# Side-chain preferences of a minibinder against a DUF4143 domain-containing protein

The target was a DUF4143 domain-containing protein from a Flavobacteriaceae bacterium, possibly a single domain of it. Its site comprised a β-strand available for backbone pairing and an adjacent hydrophobic surface.

Target sequence: MVHYNDTYGYKVDAIVQKRNGDYAAFEIKLGVGYIEEAAANLKKFAANIDLEKMESPKSLNIITGTGMSYSRPDGINVISLASLGV

Starting minibinder, 92 residues: QLEELFRARIPKNEDSYAELIIELYKVLKERVSPEWVKIIYIIIRLMRPILNDIESNEKIIIYLFGKDGVLIIIIEVDDDEITVTIYLFDRR

This is the structural model for those sequences.
């Protein structure tokens, strides 16, 4: 598997970037509630960013299929698809 | 290796967004894996409510990293319109 910003084997499912270079990183865990594992992976991604090549992400986010949306004490956002309706 | 899969320029209104979502799904389900289709659907659900709130002259680039490549979604916002372009970078 090839990953755009993965120089150390750490990976995320998606990156959303604005014109000014600010970006958010996402882990997507559909149908399975592995929030703590996803959070650990996001933290590893953020900790291993080569700051000479790219900025730290503005937010770290976990998308889940079920449950409620909330912000974790560590600052990682949990976004539940079930809480969006439709 | 870089292929343009989709391009549309639409007015900023709910009817245009609904039509865009339908057309986007029709094109992408034939060209990308089912896993990516599900992720793109998720992104559309998250972005649709805020599309009118994105500032003019803003550009949003979404990278989806997959087994066989990278899907790149570019959303460019003007005063009156939004342009959506999708590229597939096939690394195989």
């Amino acid at each position: 598997m090839v990953h755009y910003n993965d120089t150390y084997g750490y990976k995320v499912d998606a990156i959303v970037q604005k014109r000014n270079g600010d970006y958010a990183a996402f882990e997507i865990k559909l149908g399975v509630g592995y929030i703590e594992e996803a959070a650990a992976n996001l933290k590893k991604f953020a900790a291993n960013i080569d700051l000479e090549k790219m900025e730290s992400p503005k937010s770290l986010n976990i998308i889940t299929g079920t449950g409620m949306s909330y912000s974790r004490p560590d600052g990682i956002n949990v976004i539940s698809l079930a809480s969006l309706g439709v | 290796q870089l292929e343009e899969l989709f391009r549309a320029r639409i007015p900023k209104n709910e009817d245009s967004y609904a039509e865009l979502i339908i057309e986007l799904y029709k094109v992408l389900k034939e060209r990308v894996s089912p896993e990516w289709v599900k992720i793109i659907y998720i992104i559309i659900r998250l972005m649709r409510p805020i599309l009118n709130d994105i500032e003019s002259n803003e550009k949003i680039i979404i990278y989806l990293f997959g087994k066989d490549g990278v899907l790149i979604i570019i959303i460019e916002v003007d005063d009156d319109e939004i342009t959506v372009t999708i590229y597939l970078f096939d690394r195989r």

All structures and outcomes were computed by prediction, and none was measured experimentally.

Initially, binder residues 57–65, in the second strand, paired with target Asp13–Arg19. In the binder's second helix, Ile42 and Arg45 met target Leu81, while Leu46 rested against target Ile63 and Leu84. Each design was made from, and compared with, the best so far, termed the incumbent. Below, residues belong to the binder unless marked as the target's.

## The pairing strand and adjacent helix

Once L46A, Y63F and G66R were made, design 1 was predicted to grip the target more loosely than the incumbent. Ala46 lost leucine's hydrophobic contacts, Phe63 stayed against target Ile15, and Arg66 found no lasting partner. Shortening residue 46 plausibly contributed, but was not tested alone.

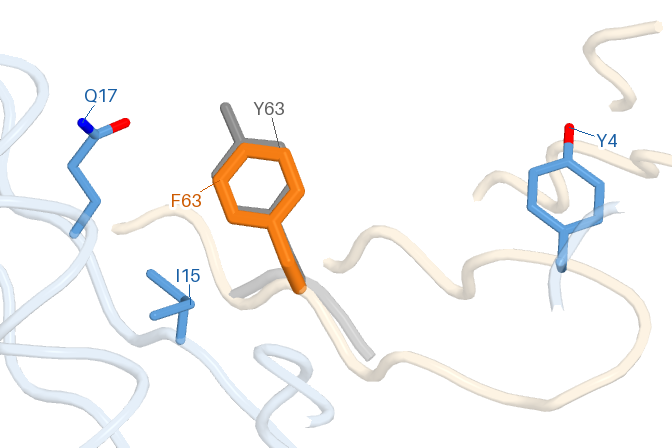
Y63F near target Tyr4, Ile15 and Gln17, with the old side chain gray, the new one orange and target residues blue. Throughout, dashed lines are the polar contacts of just the one model drawn; the text counts only contacts that most of the models share.

With I42D, Y63I and F65Y introduced in design 2, predicted affinity fell sharply, and the complex could not be modelled reliably. The original residues had covered target Leu81 and Ile15. A carboxylate facing that leucine may have been costly, although either strand mutation could share responsibility.

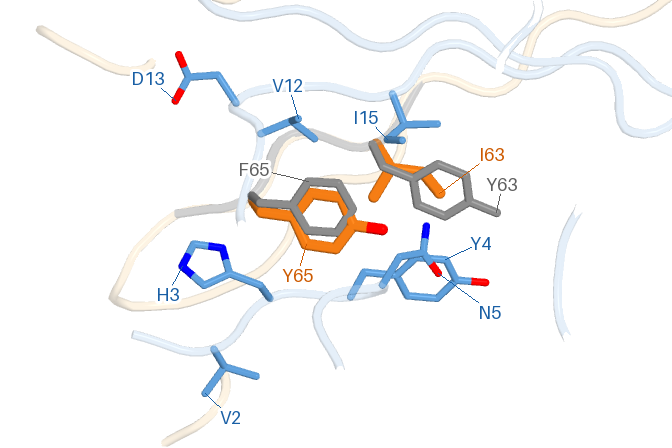
F65Y and Y63I, laid onto the earlier pose, near target Tyr4, Val12, Asp13 and Ile15.

Our model suggested that K38M, L46F and K59F (design 3) hindered recognition. Met38 lost a marginal contact with target Leu30, while Phe59 still paired with target Arg19. Phe46 kept target Leu84 but lost target Ile63, hinting that a ring fitted this surface poorly.

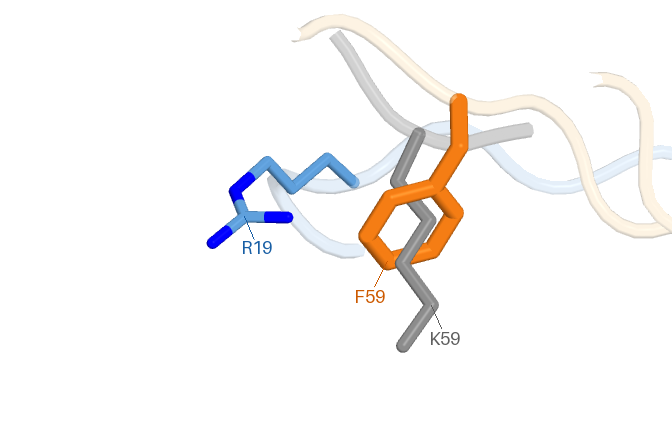
K59F beside target Arg19.

Once L46M, F65V and R91T were made, design 4 was expected to hold the target less tightly. Met46 preserved leucine's contacts, and residue 91 remained outside the interface. Val65 kept its backbone bond but exchanged target Ile15 for target Tyr4 and Lys11, perhaps leaving the strand less well covered.

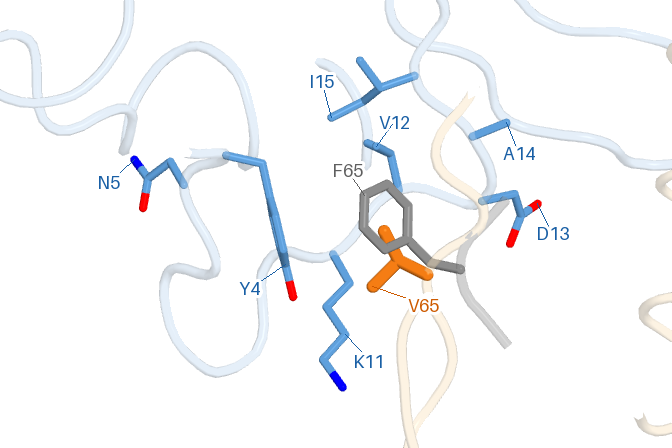
F65V near target Tyr4, Lys11, Asp13 and Ile15.

With I60E alone introduced in design 5, computed affinity dropped steeply. Ile60 had lain against target Lys18, whereas glutamate only grazed target Gln17 and Lys18, and Glu58 lost its contacts too. Nonpolar contact with the lysine apparently mattered more than offering it an opposite charge.

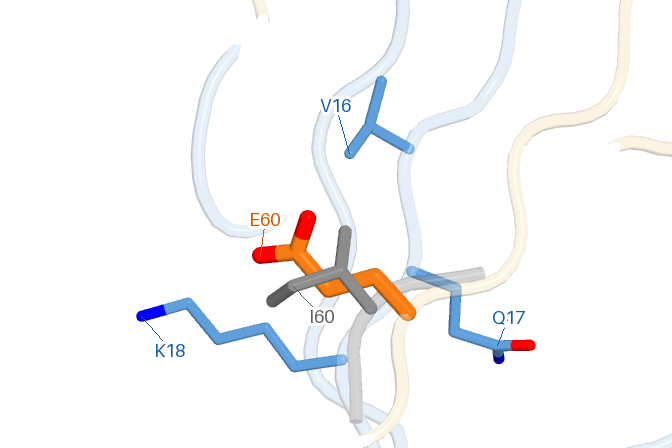
I60E near target Val16, Gln17 and Lys18.

Modelling suggested that K38Y (design 6) had little effect on recognition. Tyrosine, like lysine, merely brushed target Leu30, consistent with a peripheral helix position. Ile60 lost contact with target Lys18 without evident cost. The mutation was not retained.

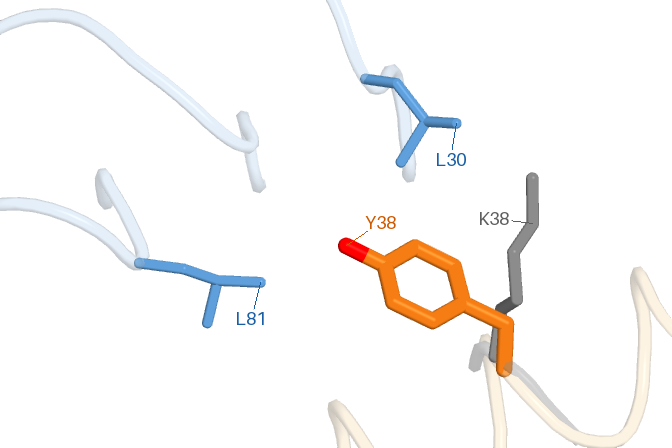
K38Y near target Leu30 and Leu81.

Once Y63L was made, design 7 was predicted to grip far more loosely. Leucine retained both the backbone hydrogen bond and the side-chain contact with target Ile15, so the contacts did not explain the penalty for replacing tyrosine.

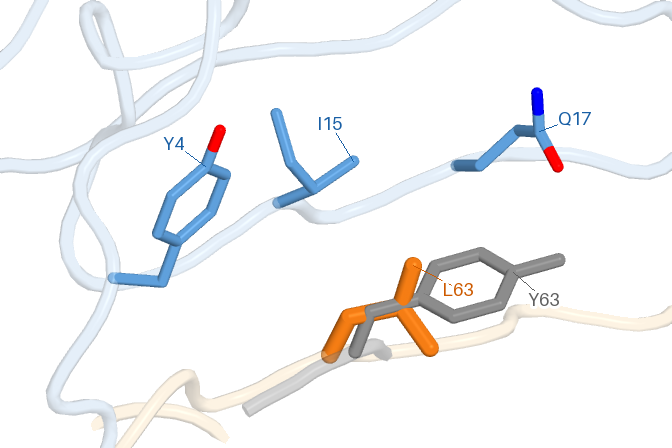
Y63L near target Tyr4, Ile15 and Gln17.

## The strand's charged end and aromatic face

With K38R, E58K and K59P introduced in design 8, predicted affinity fell. Arg38 reached target Leu30, and Pro59 kept the backbone bond to target Arg19. Lys58, however, lost glutamate's bond to that arginine, and both it and Ile60 parted from target Lys18. Charge reversal beside two basic residues was one possible cause.

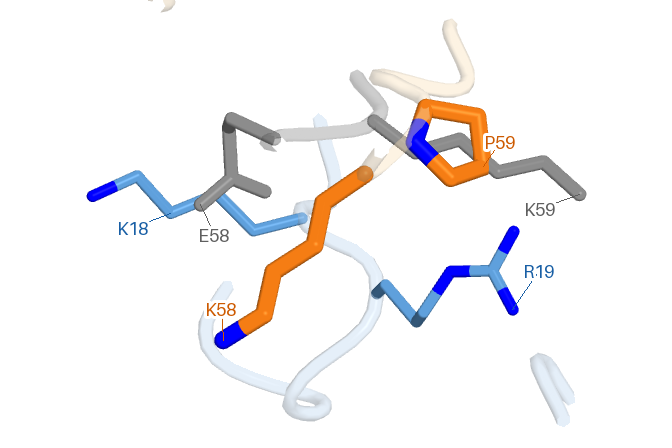
K59P and E58K beside target Lys18 and Arg19.

Our model suggested that K59R (design 9) enhanced recognition. Arginine preserved the backbone bond and packing with target Arg19, despite bringing like charges close. Flat guanidinium groups can stack, which might account for the gain. This design became the incumbent.

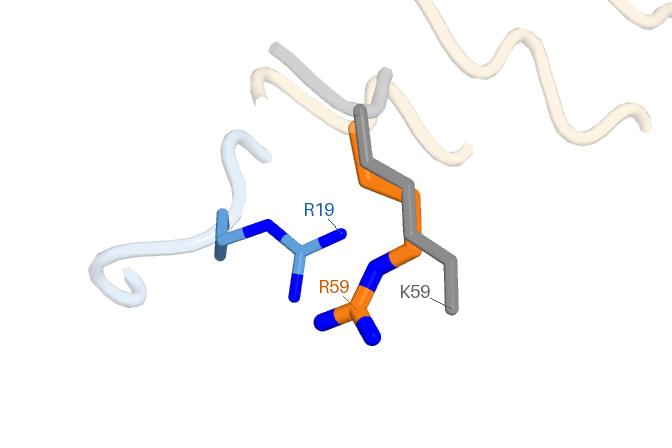
K59R beside target Arg19.

Once Y63F was made on that background, design 10 was expected to bind much more loosely. Phenylalanine kept both interactions with target Ile15 and added contact with target Val2. Together with Y63L, this suggested a role for the tyrosine hydroxyl, although no partner for it was identified.

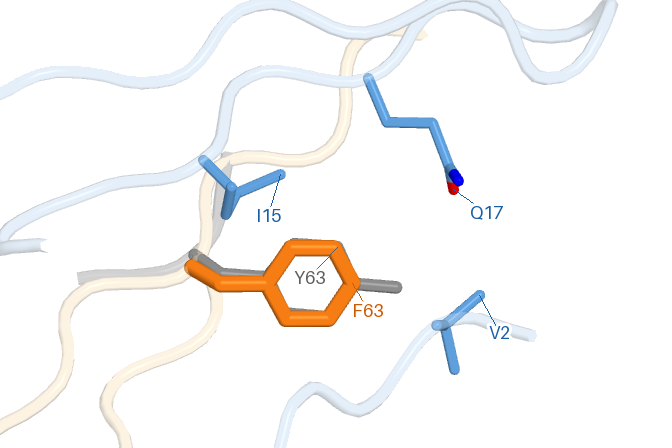
Y63F near target Val2, Ile15 and Gln17.

## The helix face and neighbouring strand

With I39K, L46V and V70I introduced in design 11, predicted affinity rose. Helix residue 39 traded contact with target Ile28 for a salt bridge to target Asp13. Residue 46 moved from target Leu84 to target Ile63 and Ile79, while residue 70, in the third strand, still made no stable contact.

The binder also shifted, bringing Ile42 onto target Ile28 and Ile43 onto target Val16 and Phe26. The charge pair and smaller valine may have let the helix seat more fully, but neither was isolated. All three mutations passed into the new incumbent.

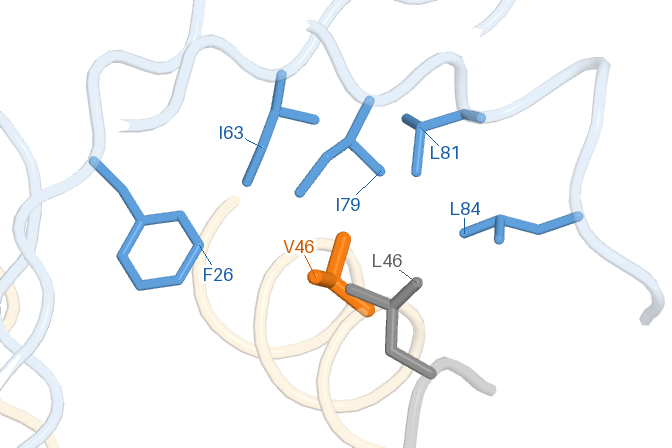
L46V near target Phe26, Ile63, Ile79 and Leu84.

The model indicated that R48M, E58I and F65W (design 12) severely hindered recognition. Met48 and Ile58 lost side-chain hydrogen bonds to the backbones of target Val86 and Arg19, respectively, as expected of nonpolar replacements. Phe65 had covered target Val12, Ala14 and Ile15 and paired with target Asp13; the bulkier tryptophan met only target Lys11. Arg45 and Asn57 also lost hydrogen bonds, so the disruption spanned helix and strand.

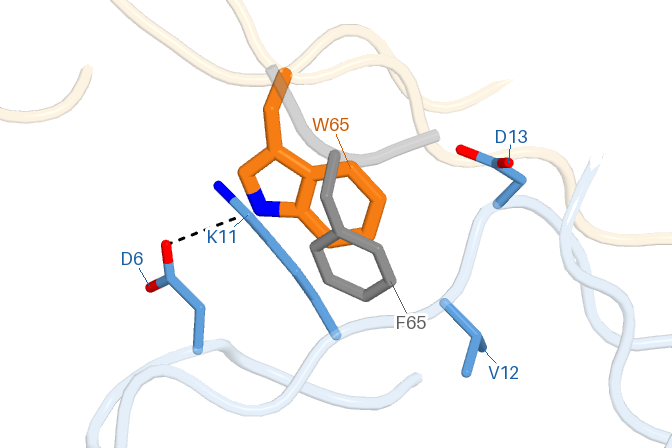
F65W, with the old binder laid onto the new pose, near target Asp6, Lys11, Val12 and Asp13.

Once L64V was made, design 13 was predicted to grip about as tightly as the incumbent. The shorter strand residue left target Ala14 and only skimmed target Asp13. Ile43 moved from target Val16 to target Ala14 and Ile28, possibly compensating. Leu64 was kept.

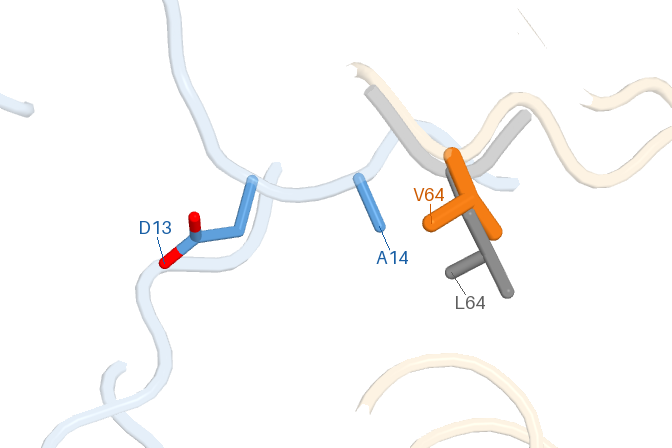
L64V beside target Asp13 and Ala14.

With Y17F, K38F and R59K introduced in design 14, modelled affinity declined. Residue 17, in the first helix, stayed clear of the target, and Phe38 settled against target Leu30. Lys59 still paired with target Arg19, but reversing the earlier favorable mutation probably contributed to the loss.

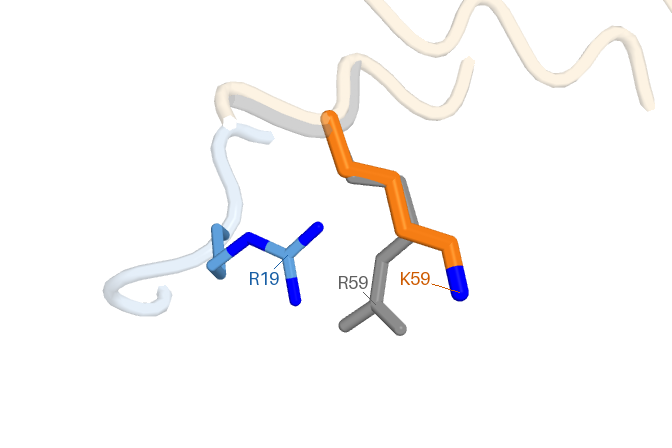
R59K beside target Arg19.

Our model suggested that K39H, R45Y and Y63D (design 15) impaired recognition. His39 replaced the salt bridge with a hydrogen bond to the backbone of target Asp13. Tyr45 gained hydrophobic contacts but surrendered arginine's bonds to the backbones of target Leu81 and Gly85. Asp63 kept only its backbone bond to target Ile15. The added packing apparently did not repay these losses.

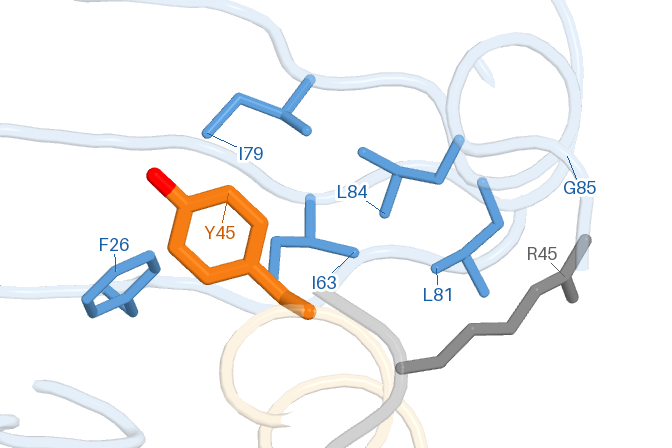
R45Y near target Phe26, Ile63, Ile79, Leu81, Leu84 and Gly85.

Once R45L, I61L and I62V were made, design 16 had a looser predicted grip. Leu61 and Val62 preserved the strand contacts with target Gln17 and Val16. Leu45 still touched target Leu81 but could not supply arginine's hydrogen bonds, and Arg48 released target Val86. This again pointed to the helix's polar anchors, without isolating them.

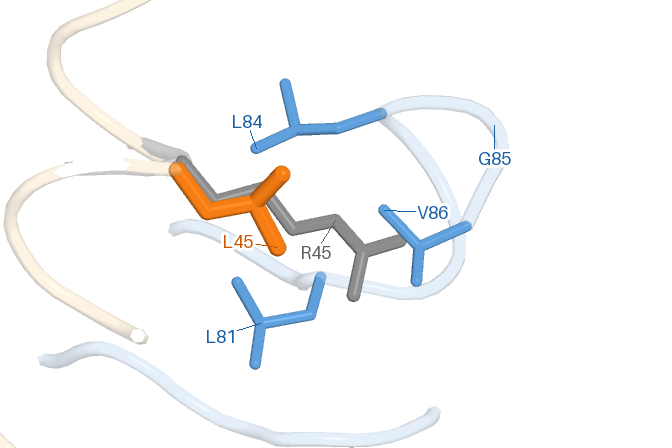
R45L near target Leu81, Leu84, Gly85 and Val86.

With I43W, R48W and R59D introduced in design 17, computed affinity fell sharply. Trp43 added target Ala14 and Ile28 to isoleucine's contacts, and Asp59 formed a salt bridge with target Arg19. However, Trp48 lost the bond to target Val86, Arg45 lost that to target Gly85, and Ile42 and Met47 each lost packing. Bulky rings may have unsettled the helix, and the new charge pair did not rescue the combination.

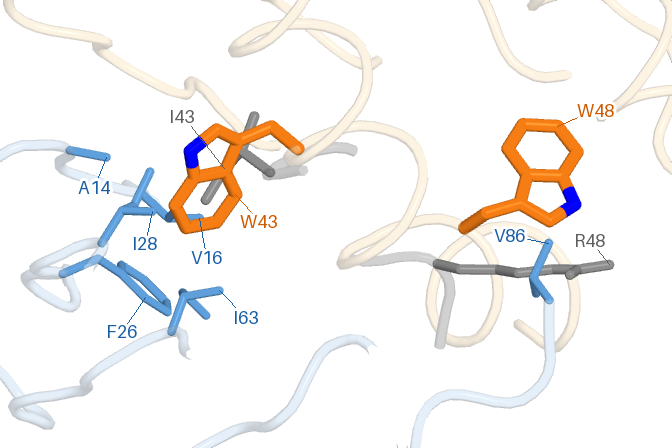
I43W and R48W near target Val16, Phe26, Ile28 and Val86.

## The tail and third strand

Modelling suggested that R92N (design 18) left recognition essentially unchanged. Neither terminal residue engaged the target consistently, and the mutation was not carried forward.

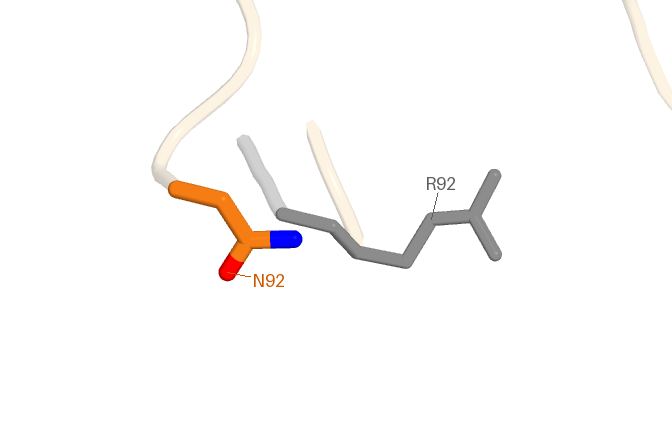
R92N, with no target residue close enough to be drawn.

Once I72L was made, design 19 was expected to hold the target about as firmly as the incumbent. This third-strand position made no lasting target contact with either side chain, and the incumbent stood.

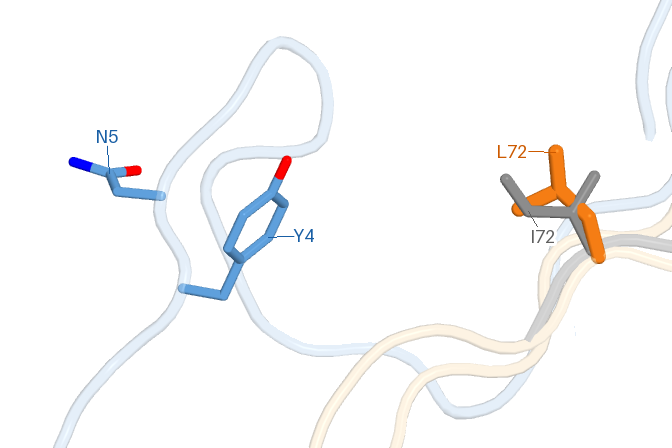
I72L with target Tyr4 and Asn5.

## The complete interface

Design 11 was the best overall, carrying I39K, L46V, K59R and V70I. It was predicted to bind better than the starting design, with a confidently modelled interface.

Final sequence: QLEELFRARIPKNEDSYAELIIELYKVLKERVSPEWVKKIYIIIRVMRPILNDIESNERIIIYLFGKDGILIIIIEVDDDEITVTIYLFDRR

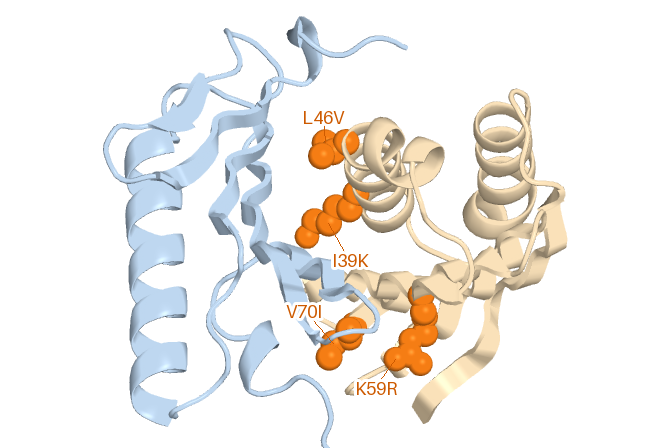
The final complex, with the target pale blue, the binder pale orange and side chains that differ from the start as orange spheres.

The predictions favored a binder strand paired with target Asp13, Ile15, Gln17 and Arg19. Single mutations gave the firmest preferences: arginine over lysine at 59, nonpolar isoleucine over glutamate at 60, and tyrosine over leucine or phenylalanine at 63. Combined mutations also supported acidic Glu58 beside the target's basic residues and aromatic Phe65 over target Ile15.

On the helix, they favored Lys39 opposite target Asp13, aliphatic Ile42, Ile43 and Val46 against the hydrophobic surface, and Arg45 and Arg48 donating hydrogen bonds to the target's C-terminal backbone, though these preferences rested on grouped mutations. They disfavored acidic residues at packing positions, loss of the arginine anchors, and combinations that put tryptophan into the interface, even where contacts were gained.